The binder covers a mostly helical surface of cytochrome b-c1 complex subunit 7 from oysters (Ostreidae), where hydrophobic and aromatic side chains lie among lysines and arginines. All structures and binding effects described here come from computational prediction rather than experiment.

The target sequence is: MAKAVANRSLSYKIKRWMYYKSYFPSLGLWRDDMLRETPFLKEALKRCPREDLEARNYRIARATVLFNNRIQLPEDQWTKLDEDRLYLTPIMKQIQKEVKEREEYEKSK

The binder is a nanobody (VHH) that starts as: QLQLVESGGGLVQAGGSMRLSCAASRNTDDYLVGWHRQAPGKQRELVAVIFIVFLNYADSVKGRFTISRDNTKNTVYLQMNSLKVEDTAVYYCAAYELFDDELYWGQGTQVTVSS

Co-folded model of the target and the binder:
């Protein structure tokens, strides 16, 4: 039986296409490795599980060496979208929610 | 909802140059932004993509097209040089929000390269 490709629409195919053409997977980076340095990110890193933080540090160090030498990993070692877990994004969203709730409370005093 | 508006298209002679602009309704630093094109009767194809400092191009445009970004204007550009008749297409700007898994499109701008 051919699997029903739920959400494997044209949009999904384009997203995967853009993902793998964006270069950062060829350096072994994950999406959340690419988040900008902001106060929200700094706070999220404090809350980040140590295993995720250590893996992040390794991936960024490796990518830095690859990038500086203008090389890419062999294609079979590129980051795969299915393995690329958003490990900081949920923490960042929780921090943003906390800040918004505090601001709304301060306005209502 | 992120809004994208392409501009800069038109008629150009083969060998000529043109710059397309994709103006976004807000900052797109966290988006994977790309130019796609679709010629009549053909499938839409990725032309160029930019994410942070990372750039990539379709093989058919490497060395001729340059994607760039001006964050102060929330605008991504496609500089097209050495244009060929086969570059004739409607060019679309797309922005992929990697963190929320959302894809946004502009309305497109026509580029016609005459021989």
């Amino acid at each position: 039986m051919a699997k029903a490709v739920a959400n494997r629409s044209l949009s999904y195919k384009i997203k995967r296409w853009m993902y793998y053409k964006s270069y950062f997977p060829s350096l072994g980076l994950w999406r959340d490795d690419m988040l900008r340095e902001t106060p929200f990110l700094k706070e999220a890193l404090k809350r980040c599980p140590r295993e995720d933080l250590e893996a992040r540090n390794y991936r960024i160090a490796r990518a830095t060496v690859l990038f500086n030498n203008r090389i890419q990993l062999p294609e079979d070692q590129w980051t795969k979208l299915d393995e690329d877990r958003l490990y900081l994004t949920p923490i960042m969203k929780q921090i943003q929610k906390e800040v918004k709730e505090r601001e709304e409370y301060e306005k209502s005093k | 909802q992120l809004q994208l508006v392409e501009s800069g298209g038109g008629l150009v002679q083969a060998g000529g140059s043109m710059r397309l602009s994709c103006a976004a309704s807000r900052n797109t630093d966290d988006y994977l932004v790309g130019w796609h094109r679709q010629a009549p009767g053909k499938q839409r194809e990725l032309v160029a993509v930019i994410f942070i400092v990372f750039l990539n191009y379709a093989d058919s445009v490497k060395g001729r097209f340059t994607i760039s970004r001006d964050n102060t204007k929330n605008t991504v550009y496609l500089q097209m040089n050495s244009l060929k008749v086969e570059d004739t297409a409607v060019y679309y700007c797309a922005a992929y929000e990697l963190f929320d898994d959302e894809l946004y499109w502009g309305q497109g701008t026509q580029v016609t390269v005459s021989s």

Residues are numbered sequentially along each chain, not by an antibody scheme. At the start, the binder's CDR2 lies against target K21, Y23, F24 and M34, and its CDR3 reaches target K15, M18, R31 and K93, with further contacts from CDR1 and the framework. Each mutant is made from the best design so far, called the template, and compared with it. All mutations are in the binder.

What does L55I do in CDR2? It is predicted to be neutral, and the template stays. Neither leucine nor isoleucine makes a lasting contact with the target here, so moving the branch of the side chain has little to act on.

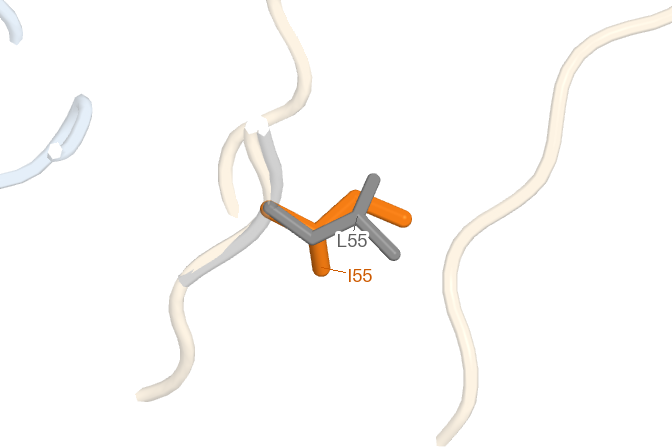
L55I, with the old side chain gray and the new one orange; target residues, blue in close-ups, are too distant to appear here. Throughout, dashed lines are the polar contacts of just the one model drawn; the discussion ignores those that don't recur across predictions.

How does F51Y+A94L, spanning CDR2 and CDR3, compare? It ranks higher and becomes the template. Y51 keeps the phenylalanine's contacts with target F24 and M34 and adds S22, a small polar neighbor that may suit its hydroxyl. L94 meets target M18 as alanine does, but offers more hydrophobic surface. Elsewhere, target R31 gains a hydrogen bond from binder Y96 and a salt bridge from binder D101, while binder H36, I52 and F54 lose some packing. The gain cannot be assigned to either mutation alone.

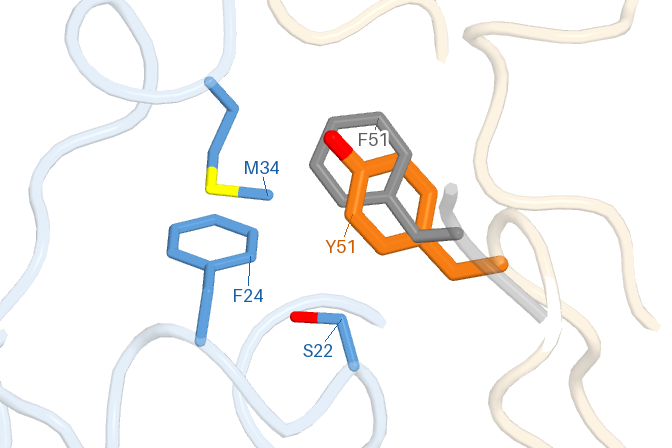
F51Y with target S22, F24 and M34.

What follows from Y96M in CDR3? Predicted affinity is far lower. In the template, Y96 rests against target K15 and M18 and hydrogen-bonds to R31. Methionine is hydrophobic but has neither the flat ring nor the hydroxyl, so it probably cannot do both jobs. The mutant cannot be placed reliably on the target, which leaves its own contacts unknown.

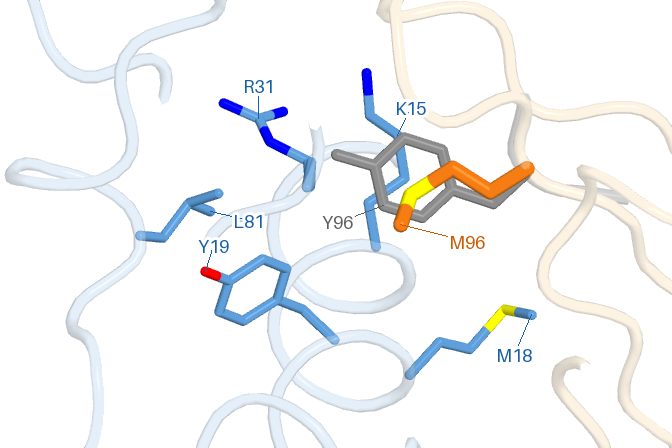
Y96M with target K15, M18, Y19, R31 and L81.

Where does the CDR2 pair Y51F+F54L rank? Lower than the template. F51 still touches target S22, F24 and M34, and L54 retains the contact with target Y23, but the links from binder Y96 and D101 to target R31 disappear. The hydroxyl at 51 may help support that arrangement, or the ring at 54 may suit target Y23 better than leucine does. The pair does not separate these explanations.

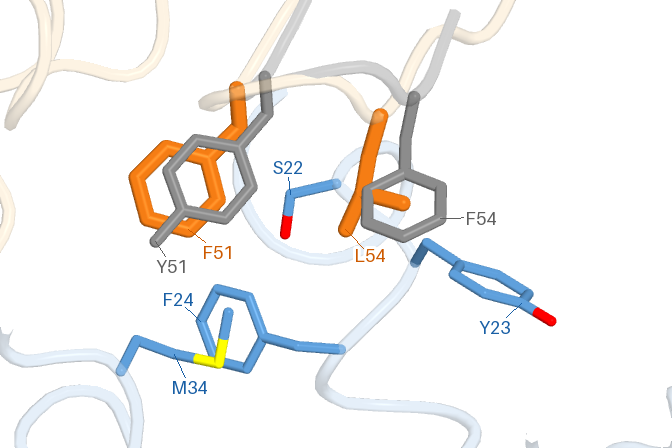
Y51F+F54L with target S22, Y23, F24 and M34.

What happens when L94F+L103Y puts two aromatic rings into CDR3? The result is a large predicted loss. The template's L94 contacts target M18, and its L103 lies along S11, I14 and K15 of the same target helix. Larger, rigid rings may fit poorly against that helix, but no dependable model of the complex emerges to show whether either one does.

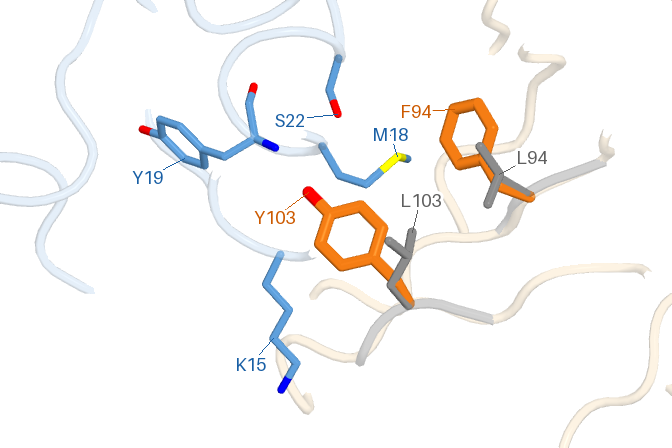
L94F+L103Y, with the old binder laid onto the new pose, near target K15, M18, Y19 and S22.

How does another CDR3 pair, L98F+L103I, fare? It ranks about level, so the template is kept. F98 adds target Y19 to the leucine's contacts with F24 and R31, while I103 holds target I14 and K15 but lets go of S11. Binder F99 trades target R31 and L35 for M92 and a backbone hydrogen bond with K93, and binder Y96 loses its hydrogen bond. These gains and losses plausibly cancel.

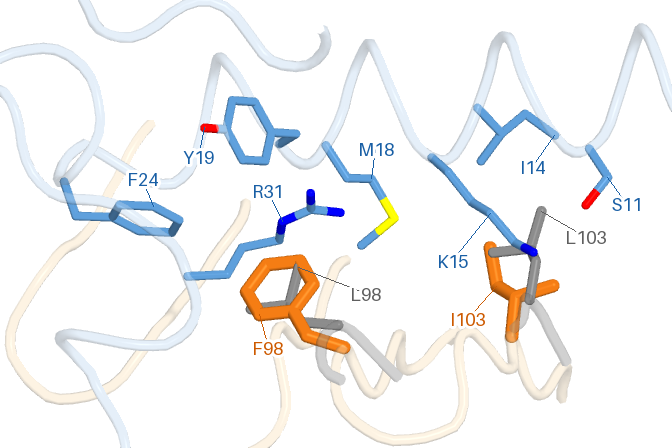
L98F+L103I with target S11, I14, K15, Y19, F24 and R31.

What is the effect of F54L+N56E in CDR2? It is computed to be strongly unfavorable. Position 54 still meets target Y23 and position 56 still meets target K21, although the glutamate forms no salt bridge with that lysine. The hydrogen bond from binder Y96 to target R31 is lost, but the previous mutant loses it too without falling in rank. The contacts do not explain so large a drop.

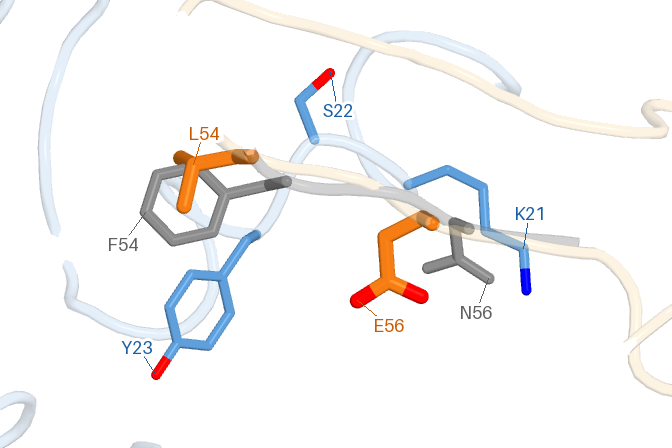
F54L+N56E with target K21, S22 and Y23.

And F54L+L94A, which returns position 94 to alanine? Predicted affinity is lower. The smaller side chains keep their respective target partners, Y23 and M18, and binder H36 regains contact with M18, perhaps using room that L94 vacates. Thinner packing is a reasonable inference. All three mutants containing F54L rank lower, which casts suspicion on it without isolating it.

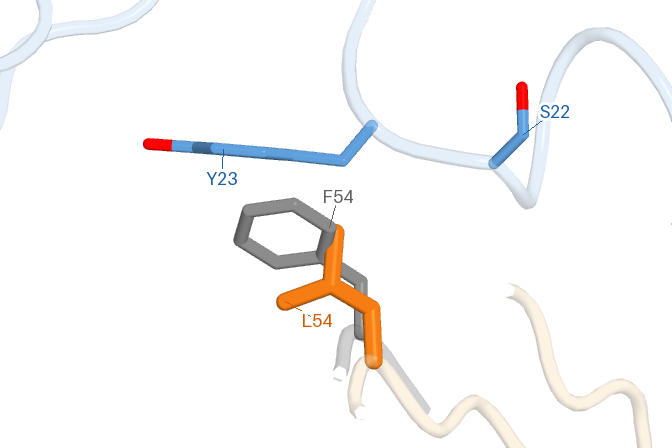
F54L with target S22 and Y23.

What comes of N56W+L94E, which adds bulk to CDR2 and charge to CDR3? Predicted affinity is about unchanged, and the template stays. W56 lies against target K21 as asparagine does. E94 keeps target M18 and reaches I14, while binder W105 picks up target L10. The methylene groups of glutamate may stand in for part of leucine, or one mutation may offset the other.

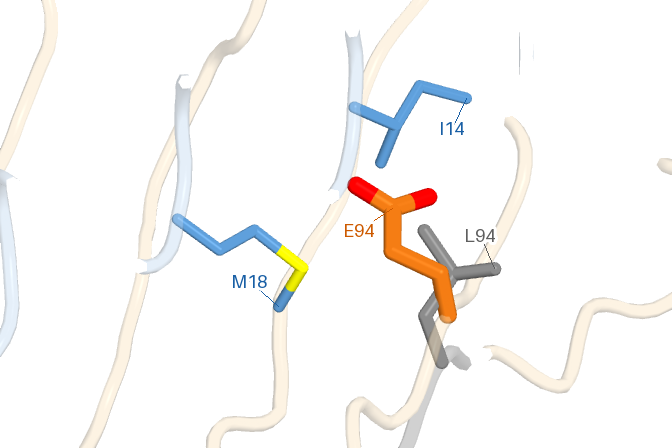
L94E with target I14 and M18.

How does D100Y in CDR3 turn out? It is predicted to be deleterious. D100 forms a salt bridge with target K93, whereas tyrosine only rests against that lysine. Since this mutation comes alone, it suggests that the complementary charge is worth more here than added aromatic surface.

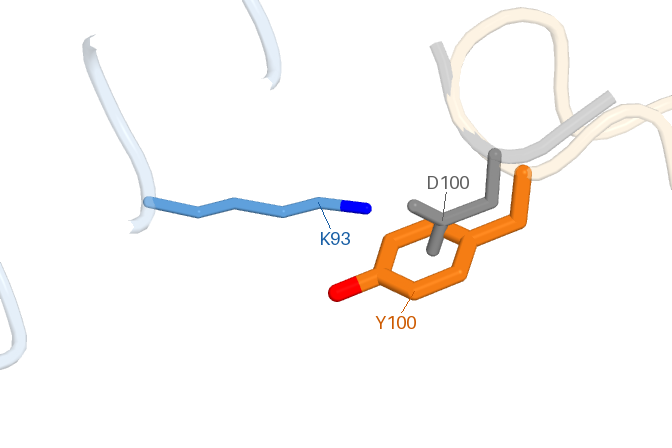
D100Y with target K93.

What does I52R bring to CDR2? A predicted gain, and this mutant becomes the template. I52 only grazes target M34. The longer arginine lies against target M34 and R36 and donates a hydrogen bond to the M34 backbone. It also brings a positive charge close to that of target R36, but the new bond and packing apparently outweigh any repulsion.

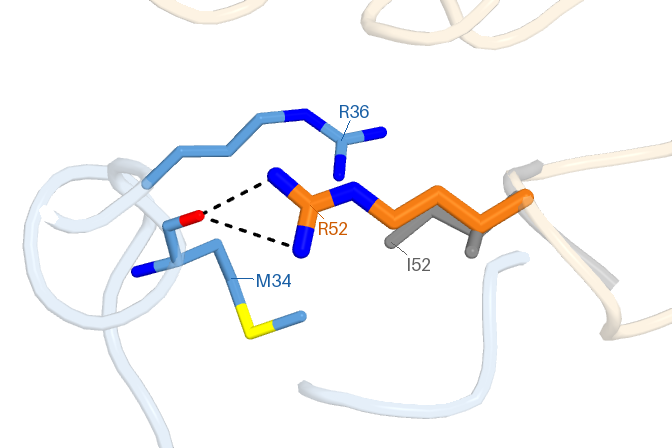
I52R with target M34 and R36.

Where does Y51L+F54E, replacing two CDR2 rings, place? It ranks lower. L51 keeps target F24 and M34 but no longer reaches S22, and E54 keeps target Y23 but loses F67. Other packing lapses too, including binder R52 with target M34 and binder L98 with target F24. This largely hydrophobic patch seems to prefer broad rings, though the share of each mutation is unknown.

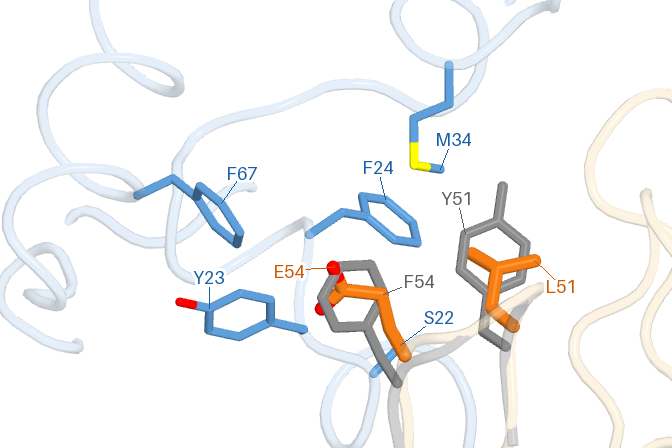
Y51L+F54E with target S22, Y23, F24, M34 and F67.

What about T28I+D29S in CDR1? Predicted affinity is higher, and both mutations pass into the template. Position 28 has no persistent target contact before or after. S29 gives up the aspartate's salt bridge with target R36, and binder H36 loses contact with target I14. These contacts do not account for the gain, although binder D30 pairs with target R36 in the new template and may make D29 dispensable.

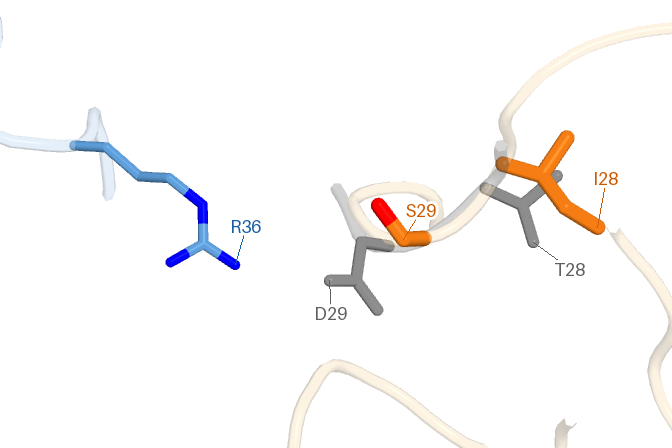
T28I+D29S with target R36.

How does CDR3 respond to Y96P+F99K? With a large predicted loss. P96 still touches target K15 and M18 but has no hydroxyl for R31. K99 leaves the phenylalanine's site on target R31, M34 and L35 for L86, possibly because a positive charge is unwelcome beside R31. Binder F54 gains packing, but the salt bridge from binder D30 to target R36 is among the other contacts lost. Proline may also distort the loop.

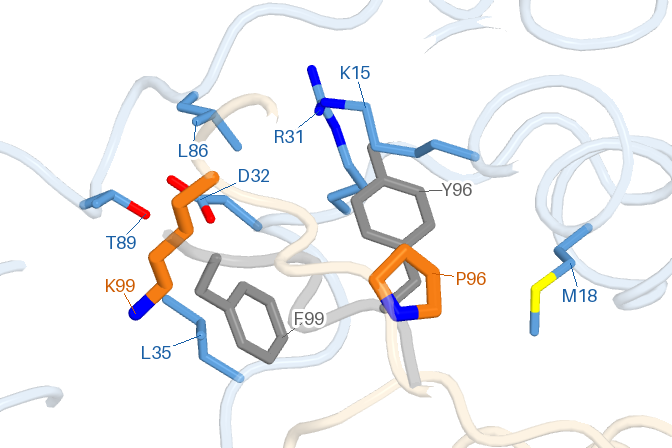
Y96P+F99K with target K15, M18, R31, L35 and L86.

What results from G34M+Y96Q, in CDR1 and CDR3? The mutant ranks far lower, and its position on the target is uncertain. Glutamine removes the ring that contacts target K15 and M18, and the Y96M result suggests that losing this tyrosine could be enough. Binder G34 just brushes target M18, so a long side chain there might add crowding.

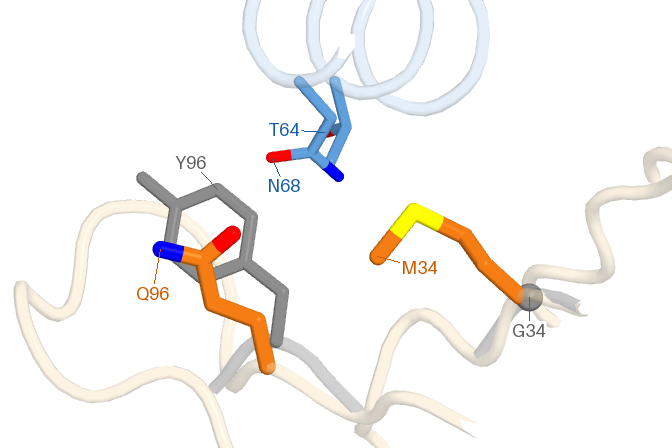
G34M+Y96Q, with the old binder laid onto the new pose, near target T64 and N68.

How does G34K+Y51N, in CDR1 and CDR2, compare? It is predicted to be strongly deleterious, again without a trustworthy placement. In the template's geometry, lysine would put bulk and charge near target M18, while asparagine would remove the ring that spans target S22, F24 and M34. Either could be responsible.

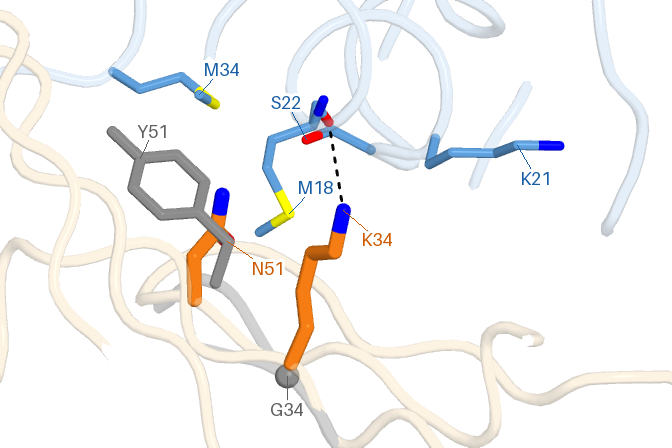
G34K+Y51N, with the old binder laid onto the new pose, near target M18, K21, S22 and M34.

What does Y51N do by itself? Predicted affinity is far lower, so a large loss does not require G34K. N51 makes only a glancing contact with target S22 and loses F24 and M34. Binder R52 and F99 also lose their packing against target M34, and binder Y96 loses its bond to target R31. The ring at 51 therefore appears both to cover the hydrophobic patch and to support neighboring contacts.

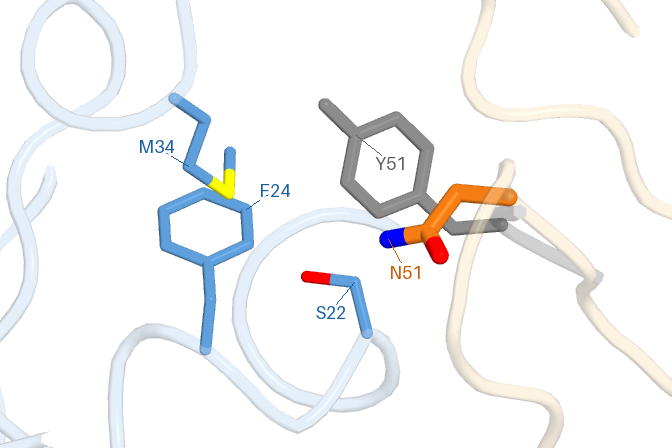
Y51N with target S22, F24 and M34.

What is the outcome of L94Y+L98W in CDR3? It is computed to be unfavorable. Y94 touches target I14 as well as M18. W98 keeps target R31 but leaves F24 for M34, L86 and a hydrogen bond to D32. Although other contacts appear too, binder L46 parts from target W17 and M18, and the bond from binder Y96 to target R31 breaks. The larger rings may make their new contacts at the expense of more useful ones.

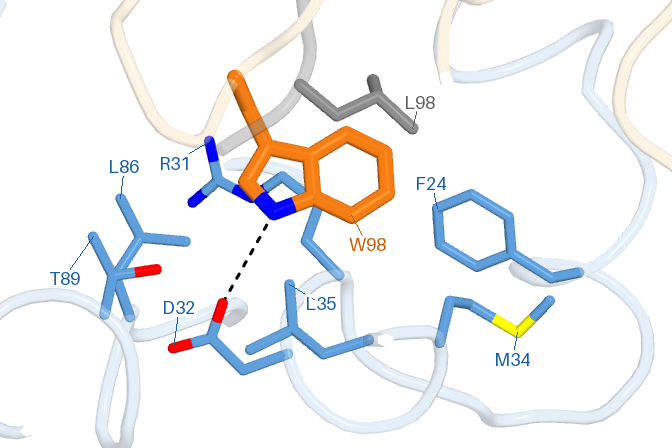
L98W with target F24, R31, D32, M34 and L86.

The best design overall carries T28I+D29S+F51Y+I52R+A94L. It ranks far higher than the start, and its interface is predicted with confidence. Its sequence is: QLQLVESGGGLVQAGGSMRLSCAASRNISDYLVGWHRQAPGKQRELVAVIYRVFLNYADSVKGRFTISRDNTKNTVYLQMNSLKVEDTAVYYCLAYELFDDELYWGQGTQVTVSS

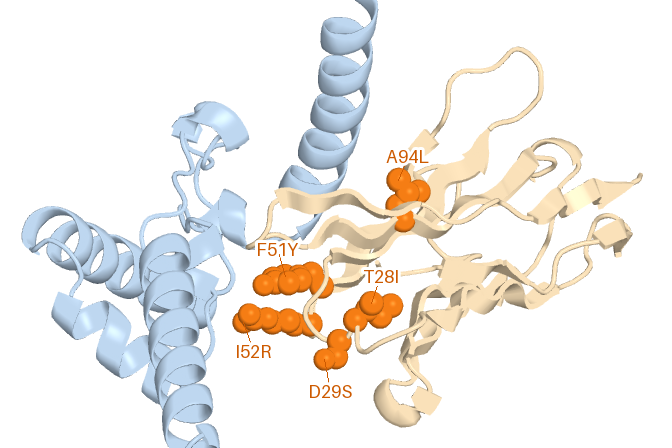
The whole final complex, with the target pale blue, the binder pale orange and the side chains that differ from the start as orange spheres.

Against this target, the predictions favor a binder built around two tyrosines: Y51 over target S22, F24 and M34, and Y96 against target K15 and M18 with a hydrogen bond to R31. Single mutations also support an arginine at 52, which reaches the backbone of target M34, and an aspartate at 100 opposite target K93. The final model pairs further acids with basic residues, binder D101 with target K15 and R31 and binder D30 with target R36, though neither acid is tested by mutation.

With less certainty, because the evidence comes from paired mutations, the predictions favor phenylalanine at binder positions 54 and 99, glycine at 34, and medium-sized hydrophobic side chains at 94, 98 and 103. They also favor I28 with S29, for reasons the contacts leave open. They argue against removing the rings at 51 and 96 or the charge at 100 and, more tentatively, against large aromatics at 94. Added bulk that displaces existing contacts brings no predicted benefit in the CDR3 mutants here.